Target, a bacterial HMA domain-containing protein: MPRPPAFGGMRLQPGSRSKRPSPRSATRLRNRYMEKKIVKIPAIGGHYSLIEMRDELSLLEGVKDVKVDITTKQARFIWETPATWEKIKERISAIGYPPQE

Starting binder, a nanobody numbered sequentially along its chain: EVQLVESGGGLVQAGESLRLSCAASGSISSSAFVGWYRQPPGKQREGVAAIARNGELLYAESVKGRFAISKANAKNTVYLQMNSLRPEDTAVYYCKVTQGGERYWGQGTQVTVSS

Here is the predicted structure of the unmutated complex.
Amino acid sequence: MPRPPAFGGMRLQPGSRSKRPSPRSATRLRNRYMEKKIVKIPAIGGHYSLIEMRDELSLLEGVKDVKVDITTKQARFIWETPATWEKIKERISAIGYPPQE
Amino acid sequence: EVQLVESGGGLVQAGESLRLSCAASGSISSSAFVGWYRQPPGKQREGVAAIARNGELLYAESVKGRFAISKANAKNTVYLQMNSLRPEDTAVYYCKVTQGGERYWGQGTQVTVSS
């Protein structure tokens, strides 16, 4: 069977693993790979920007969260496969929110 | 499958009004996200106004107080009333509907505002 389901795959063993389950090994087989990116998006204007990006990205399987900071113009995206950063970037750019990388 | 056709664009003078219509070939869900976008000459497409899935009305700062979005689900139509038009509102205007896990775009209608 796959890795320990508790996601915690930190339970076991092996003491060497007591140093910490590697994040990679704990998440690899449970399709719980969560990726995160924080980027500056100068076009963010406020609440509208957040709602608009959330709606656009709701069509992209795997996107889990979008947050914005209006003051810094930063946005945080959290996703897992099959979503990718390239797909997220393409979608938000198409509606007027190209990120600075 | 929904097709969207915008109409109502044209050439107008600064200060005048236009109303855009977006006719859908099928039903627009009461929980759809509907919106108007525009692409000014030489610039990226940008959001103008939207009705979020929960009914909240959203406007870009540059159009607040001048533009009003509405929808008539019984007519499968989304509207954008544009008042106090300015030359910088010149753009191709597109409507977008998101429902049923799908995104639909119209082909666009040109709005040109002369000074």
């Amino acid at each position: 069977m796959p890795r320990p389901p508790a996601f915690g795959g930190m339970r076991l063993q092996p003491g060497s693993r007591s140093k910490r389950p590697s994040p990679r090994s704990a998440t690899r087989l449970r399709n719980r790979y969560m990726e995160k990116k924080i980027v500056k998006i100068p076009a963010i204007g406020g609440h509208y920007s957040l709602i608009e990006m959330r709606d656009e990205l709701s069509l992209l399987e795997g996107v889990k969260d979008v947050k914005v900071d209006i003051t810094t113009k930063q946005a945080r995206f959290i996703w897992e496969t099959p979503a990718t950063w390239e797909k997220i970037k393409e979608r938000i750019s198409a509606i007027g929110y190209p990120p600075q990388e | 499958e929904v097709q969207l056709v915008e109409s109502g664009g044209g050439l107008v003078q600064a200060g005048e009004s236009l109303r855009l219509s977006c006719a859908a070939s099928g039903s627009i869900s009461s929980s759809a996200f509907v919106g108007w976008y525009r692409q000014p000459p030489g610039k990226q497409r940008e959001g103008v106004a939207a009705i979020a899935r929960n009914g909240e009305l959203l406007y870009a700062e540059s159009v607040k107080g001048r533009f009003a979005i509405s929808k008539a689900n019984a007519k499968n139509t989304v509207y954008l009333q544009m008042n106090s038009l300015r030359p910088e509102d010149t753009a191709v205007y597109y409507c977008k509907v998101t429902q049923g896990g799908e995104r639909y775009w119209g082909q666009g209608t040109q709005v040109t505002v002369s000074s």

The site is a helical surface running from target H47 to L59, mixing charged residues with hydrophobic ones. The starting nanobody meets it with both CDRs and framework, and serves as the first incumbent, the best design so far. All structures and binding changes here are computed, and none is confirmed by measurement.

## Design 1: A52D

The predicted consequence of A52D is a gain in binding. This CDR2 alanine only grazes target I51, whereas aspartate forms a salt bridge with target R54, probably driving the gain. The pose also shifts: binder F33 adds packing against target R54 and S58, and binder Y37 trades packing on target E52 for a hydrogen bond to D55. This becomes the incumbent.

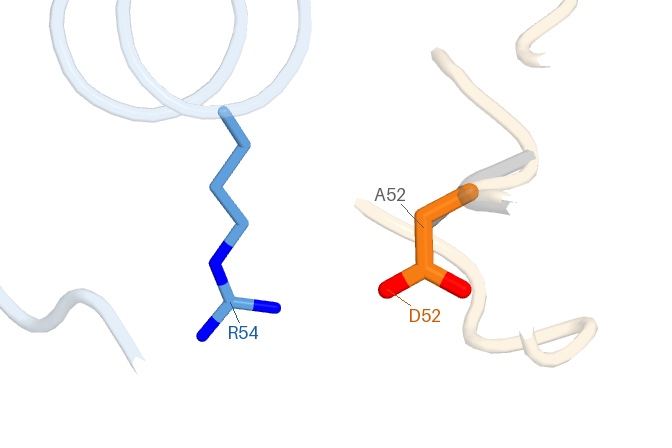
A52D by target R54, with the old binder overlaid on the new pose (old side chain gray, new orange, target blue). The close-ups each come from a single predicted structure, whose polar contacts are dashed; the text follows the consensus of the predictions, so the two can differ.

## Design 2: F33R

Put simply, F33R is predicted to stick less tightly. The CDR1 phenylalanine lies against target R54, D55 and S58. Arginine, in a different pose, pairs with target E56 and touches I95, but sits near the like-charged R91. The new salt bridge apparently cannot replace the ring's packing.

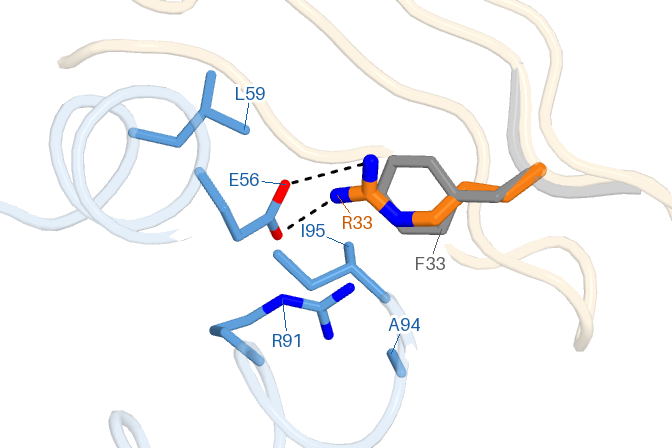
F33R with target E56, L59, R91, A94 and I95, the old binder overlaid on the new pose.

## Design 3: A50V

Predicted binding of A50V trails the incumbent by a wide margin. The CDR2 alanine just brushes target I51, and valine yields no reliable pose. There may be no room for a branched side chain.

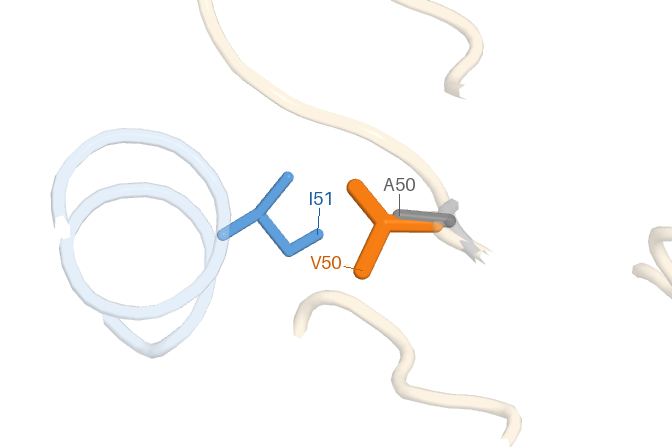
A50V by target I51, overlaid on the incumbent's pose.

## Design 4: T98Q/R103N

T98Q/R103N sharply reduces predicted target engagement. In CDR3, T98 hydrogen-bonds to target D55, R103 pairs with target E56, and both lean on target L59. The variant has no convincing pose. Losing a positive charge beside acidic residues is a plausible cause, but the two mutations cannot be separated.

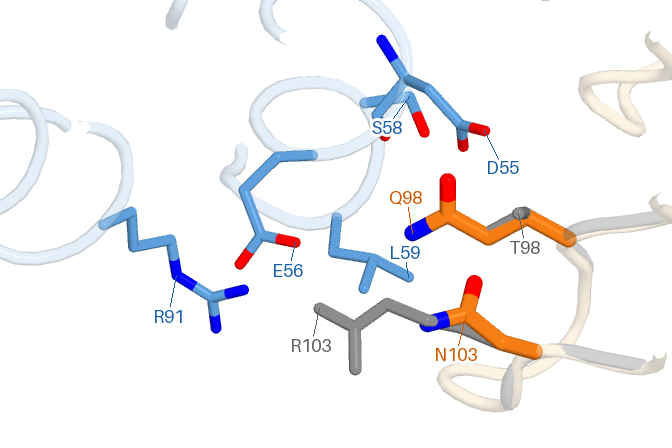
T98Q/R103N with target D55, E56, S58, L59 and R91, overlaid on the incumbent's pose.

## Design 5: F33L/L58I

If tested, F33L/L58I is expected to finish far behind the incumbent. Binder F33 and CDR2's L58 both rest on target R54, and the variant cannot be placed reliably. Both replacements are hydrophobic, so shape may matter here, though either could be responsible.

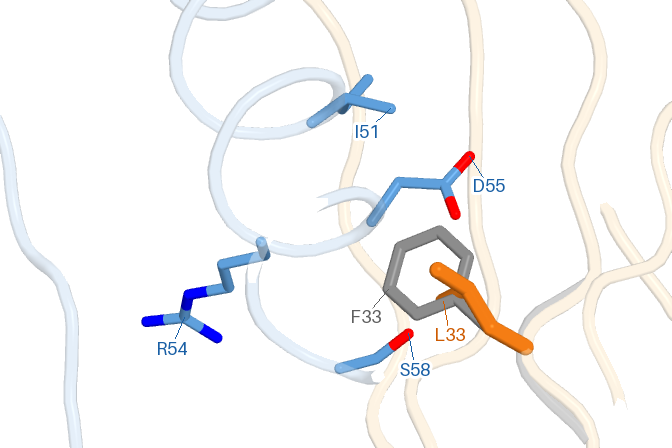
F33L with target I51, R54, D55 and S58, overlaid on the incumbent's pose.

## Design 6: Y59I

With Y59I, modelled binding deteriorates. Tyrosine and isoleucine at this CDR2 position both only skim target H47 and I51, so the contacts don't explain the loss.

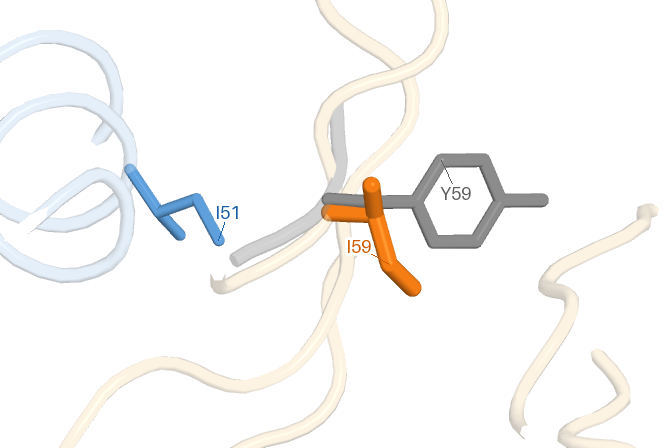
Y59I beside target I51.

## Design 7: F33G/G101N

The computed result of F33G/G101N is a large loss. Glycine gives up the ring's contacts with target R54, D55 and S58, while CDR3 position 101 stays at the fringe of target L59. Binder R103 gains a salt bridge to target D55, evidently not enough. The missing ring is the likelier cause, although it isn't isolated.

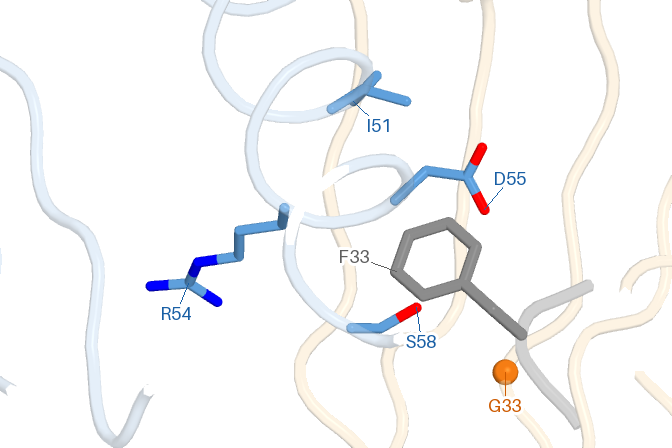
F33G with target I51, R54, D55 and S58.

## Design 8: F33N

F33N is predicted to loosen the binder's grip. The smaller, polar asparagine hardly reaches target R54, D55 and S58, and binder R53 loses its packing and hydrogen bond at target S58. This patch seems to favor a broad, flat side chain.

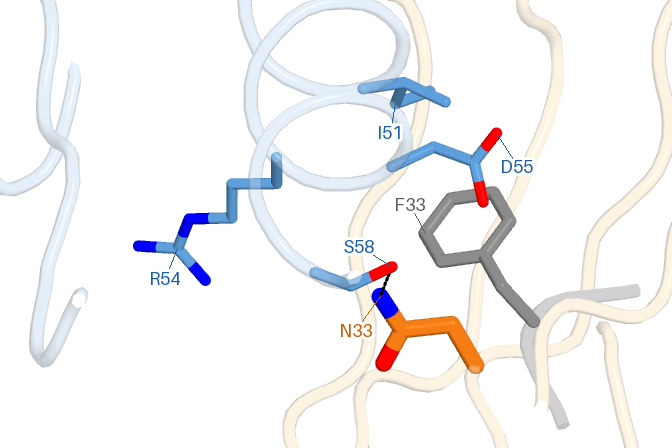
F33N with target I51, R54, D55 and S58.

## Design 9: K96A

Modelled binding of K96A falls far short of the incumbent's. The CDR3 lysine lies against target D55 and forms a salt bridge with it, while alanine gives no dependable pose. Charge and bulk vanish together, so this design cannot say which matters.

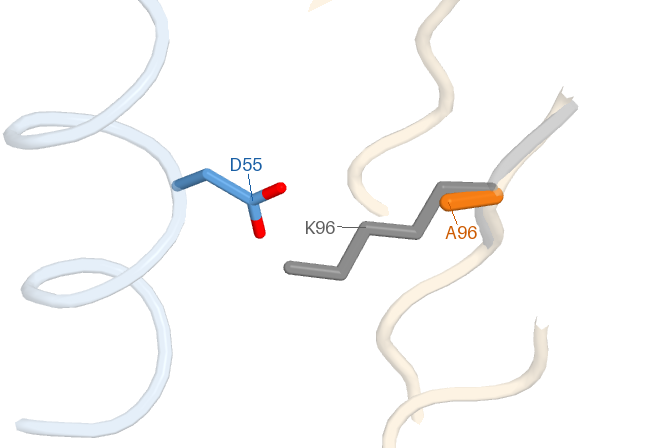
K96A by target D55, overlaid on the incumbent's pose.

## Design 10: D52S

D52S greatly weakens predicted engagement. Neutral serine cannot keep the salt bridge to target R54, and no credible pose emerges. That supports an acid here, though it doesn't explain why the original alanine allows a pose.

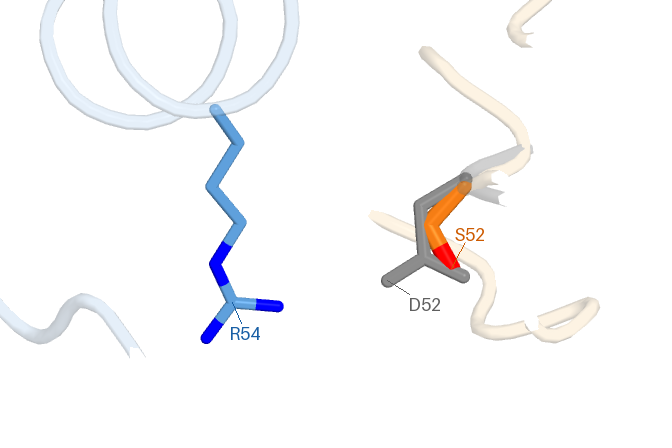
D52S by target R54, overlaid on the incumbent's pose.

## Design 11: F33V/Y59K

F33V/Y59K is expected to come out far behind the incumbent. Valine replaces the ring covering target R54, D55 and S58, and lysine brings a charge near target H47 and I51. The pose becomes uncertain. Other single mutations at both positions also fare worse, so either may contribute.

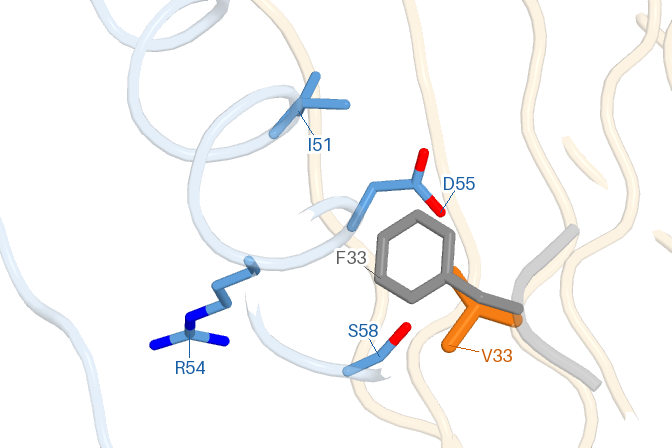
F33V with target I51, R54, D55 and S58.

## Design 12: N54G/K96V

With N54G/K96V, predicted binding improves. CDR2 position 54 makes no lasting contact either way, and V96 only grazes target D55, giving up the salt bridge. Meanwhile, binder Y37 gains packing on target E52 and D55. Binder R103 adds a hydrogen bond to the target D55 backbone and escapes the like-charged R91, although binder F33 leaves target S58.

So the lysine's charge is dispensable in this setting. Valine may supply bulk that alanine lacks, or glycine may ease the loop's turn, but neither is tested alone. Both mutations enter the incumbent.

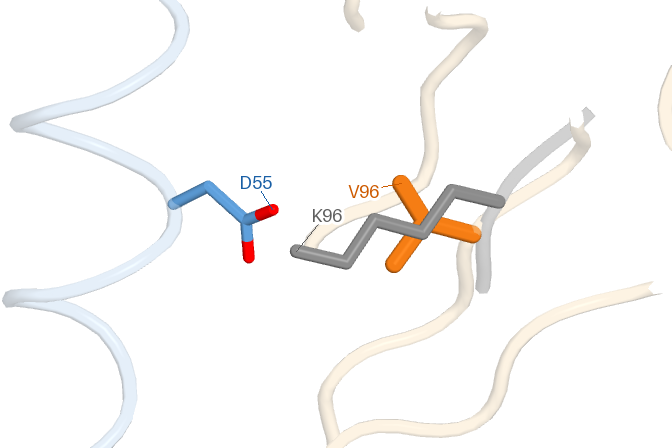
K96V beside target D55.

## Design 13: R103K

The predicted consequence of R103K is a severe loss. Arginine forms salt bridges with target D55 and E56, hydrogen-bonds to the D55 backbone, and packs against D55 and L59. Lysine keeps the charge but yields no reliable pose, suggesting that arginine's wide, multi-donor guanidinium group is needed.

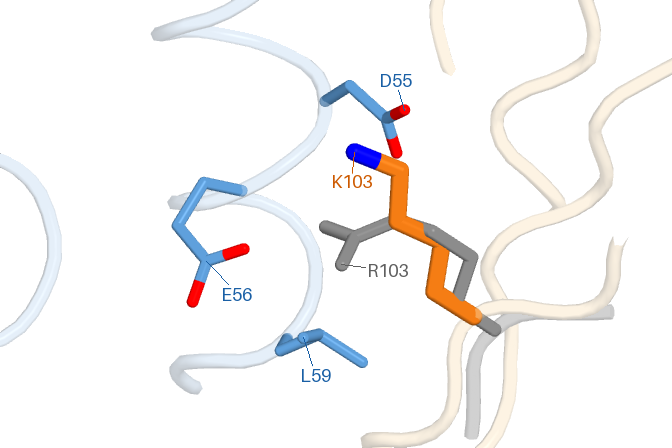
R103K with target D55, E56 and L59, overlaid on the incumbent's pose.

## Design 14: F33L/L58G

F33L/L58G is predicted to hold on much less tightly. Binder L33 keeps target D55 but loses R54, and G58 trades leucine's packing on target I51 and R54 for glancing contact with Y48 and I51. The pose shifts, adding a hydrogen bond from binder E56 to target H47 but costing contacts by binder Y37, G47 and R53. Uncovering target R54 from both positions probably hurts.

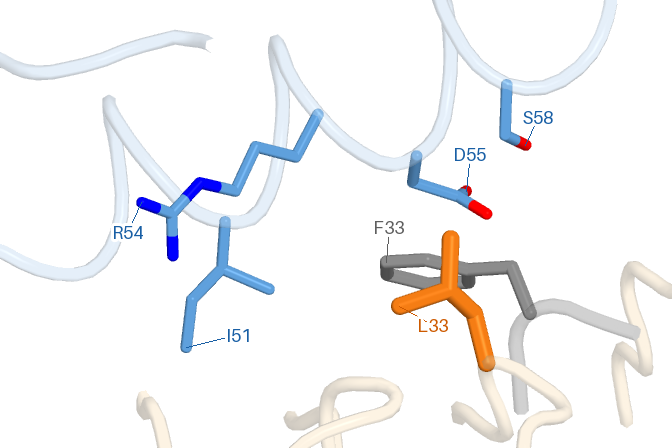
F33L with target I51, R54, D55 and S58.

## Design 15: F33P

Computed binding of F33P lags far behind the incumbent's, with no trustworthy pose. Proline removes the aromatic surface against target R54 and D55, and may also distort the backbone.

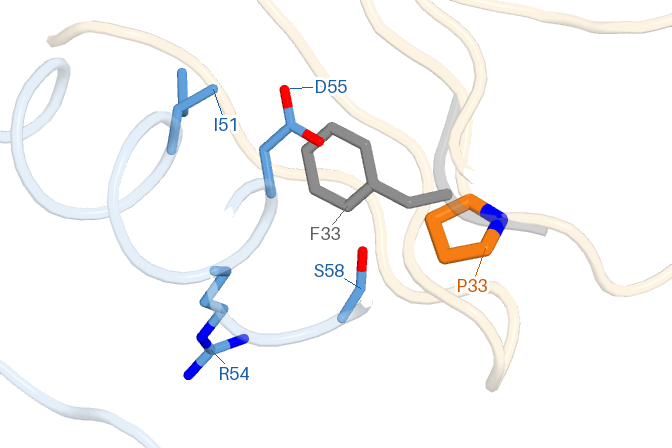
F33P with target I51, R54, D55 and S58, overlaid on the incumbent's pose.

## Design 16: R53S

R53S improves predicted engagement. The CDR2 arginine packs against target S58, while serine makes no persistent contact, so direct contacts don't explain the gain. Removing a positive charge near target R54 might help. This becomes the incumbent.

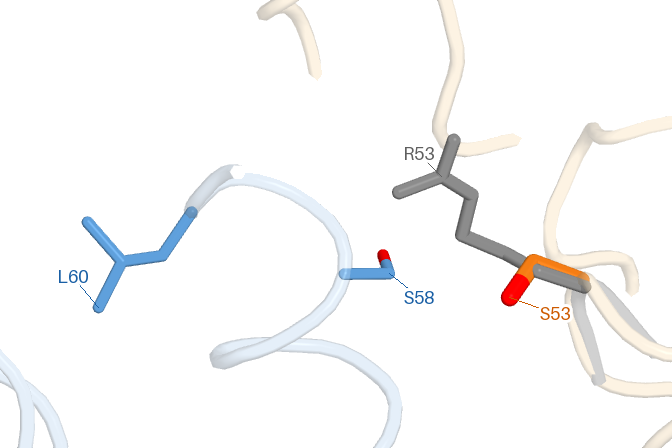
R53S with target S58 and L60.

## Design 17: S31D

If tested, S31D is expected to come out about level with the incumbent. Neither residue at this CDR1 position holds any contact with the target, so the charge seems to have no partner. The mutation is not kept.

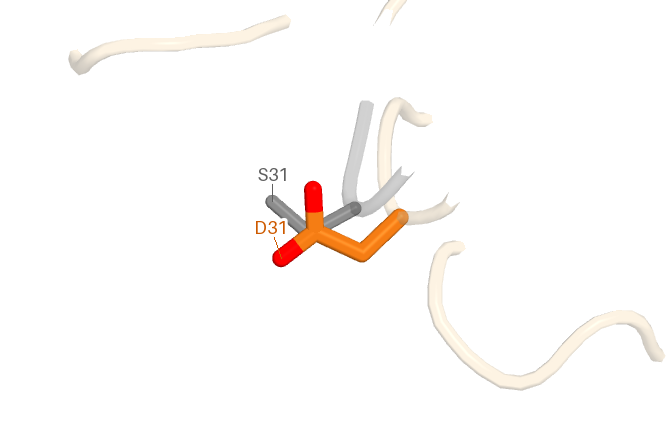
S31D, with no target residue close enough to draw.

## What the target wants

The best design is design 16, carrying A52D/R53S/N54G/K96V. It is predicted to bind far better than the start, with moderate confidence in the modelled interface.

Final sequence: EVQLVESGGGLVQAGESLRLSCAASGSISSSAFVGWYRQPPGKQREGVAAIDSGGELLYAESVKGRFAISKANAKNTVYLQMNSLRPEDTAVYYCVVTQGGERYWGQGTQVTVSS

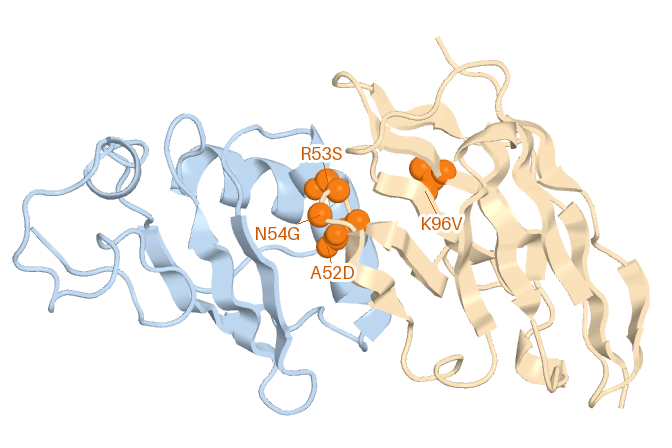
The final complex, with target pale blue, binder pale orange and mutated side chains as orange spheres.

Around target R54, the predictions favor acids and nonpolar cover: binder D52 and E56 form salt bridges with it, while binder F33 and L58 pack against it. Around target D55 and E56, they favor arginine at binder position 103, with binder Y37 and T98 hydrogen-bonding to D55. The framework completes the interface, though it goes unvaried: binder E46 and A60 rest on target Y48, and binder G47 and E61 hydrogen-bond to target E52 and H47, respectively.

The predictions also favor small residues at binder positions 50 and 53, tyrosine at 59, and G54 together with V96. They argue against replacing F33, dropping the acid at 52, trimming position 96 to alanine, or treating lysine as a substitute for R103.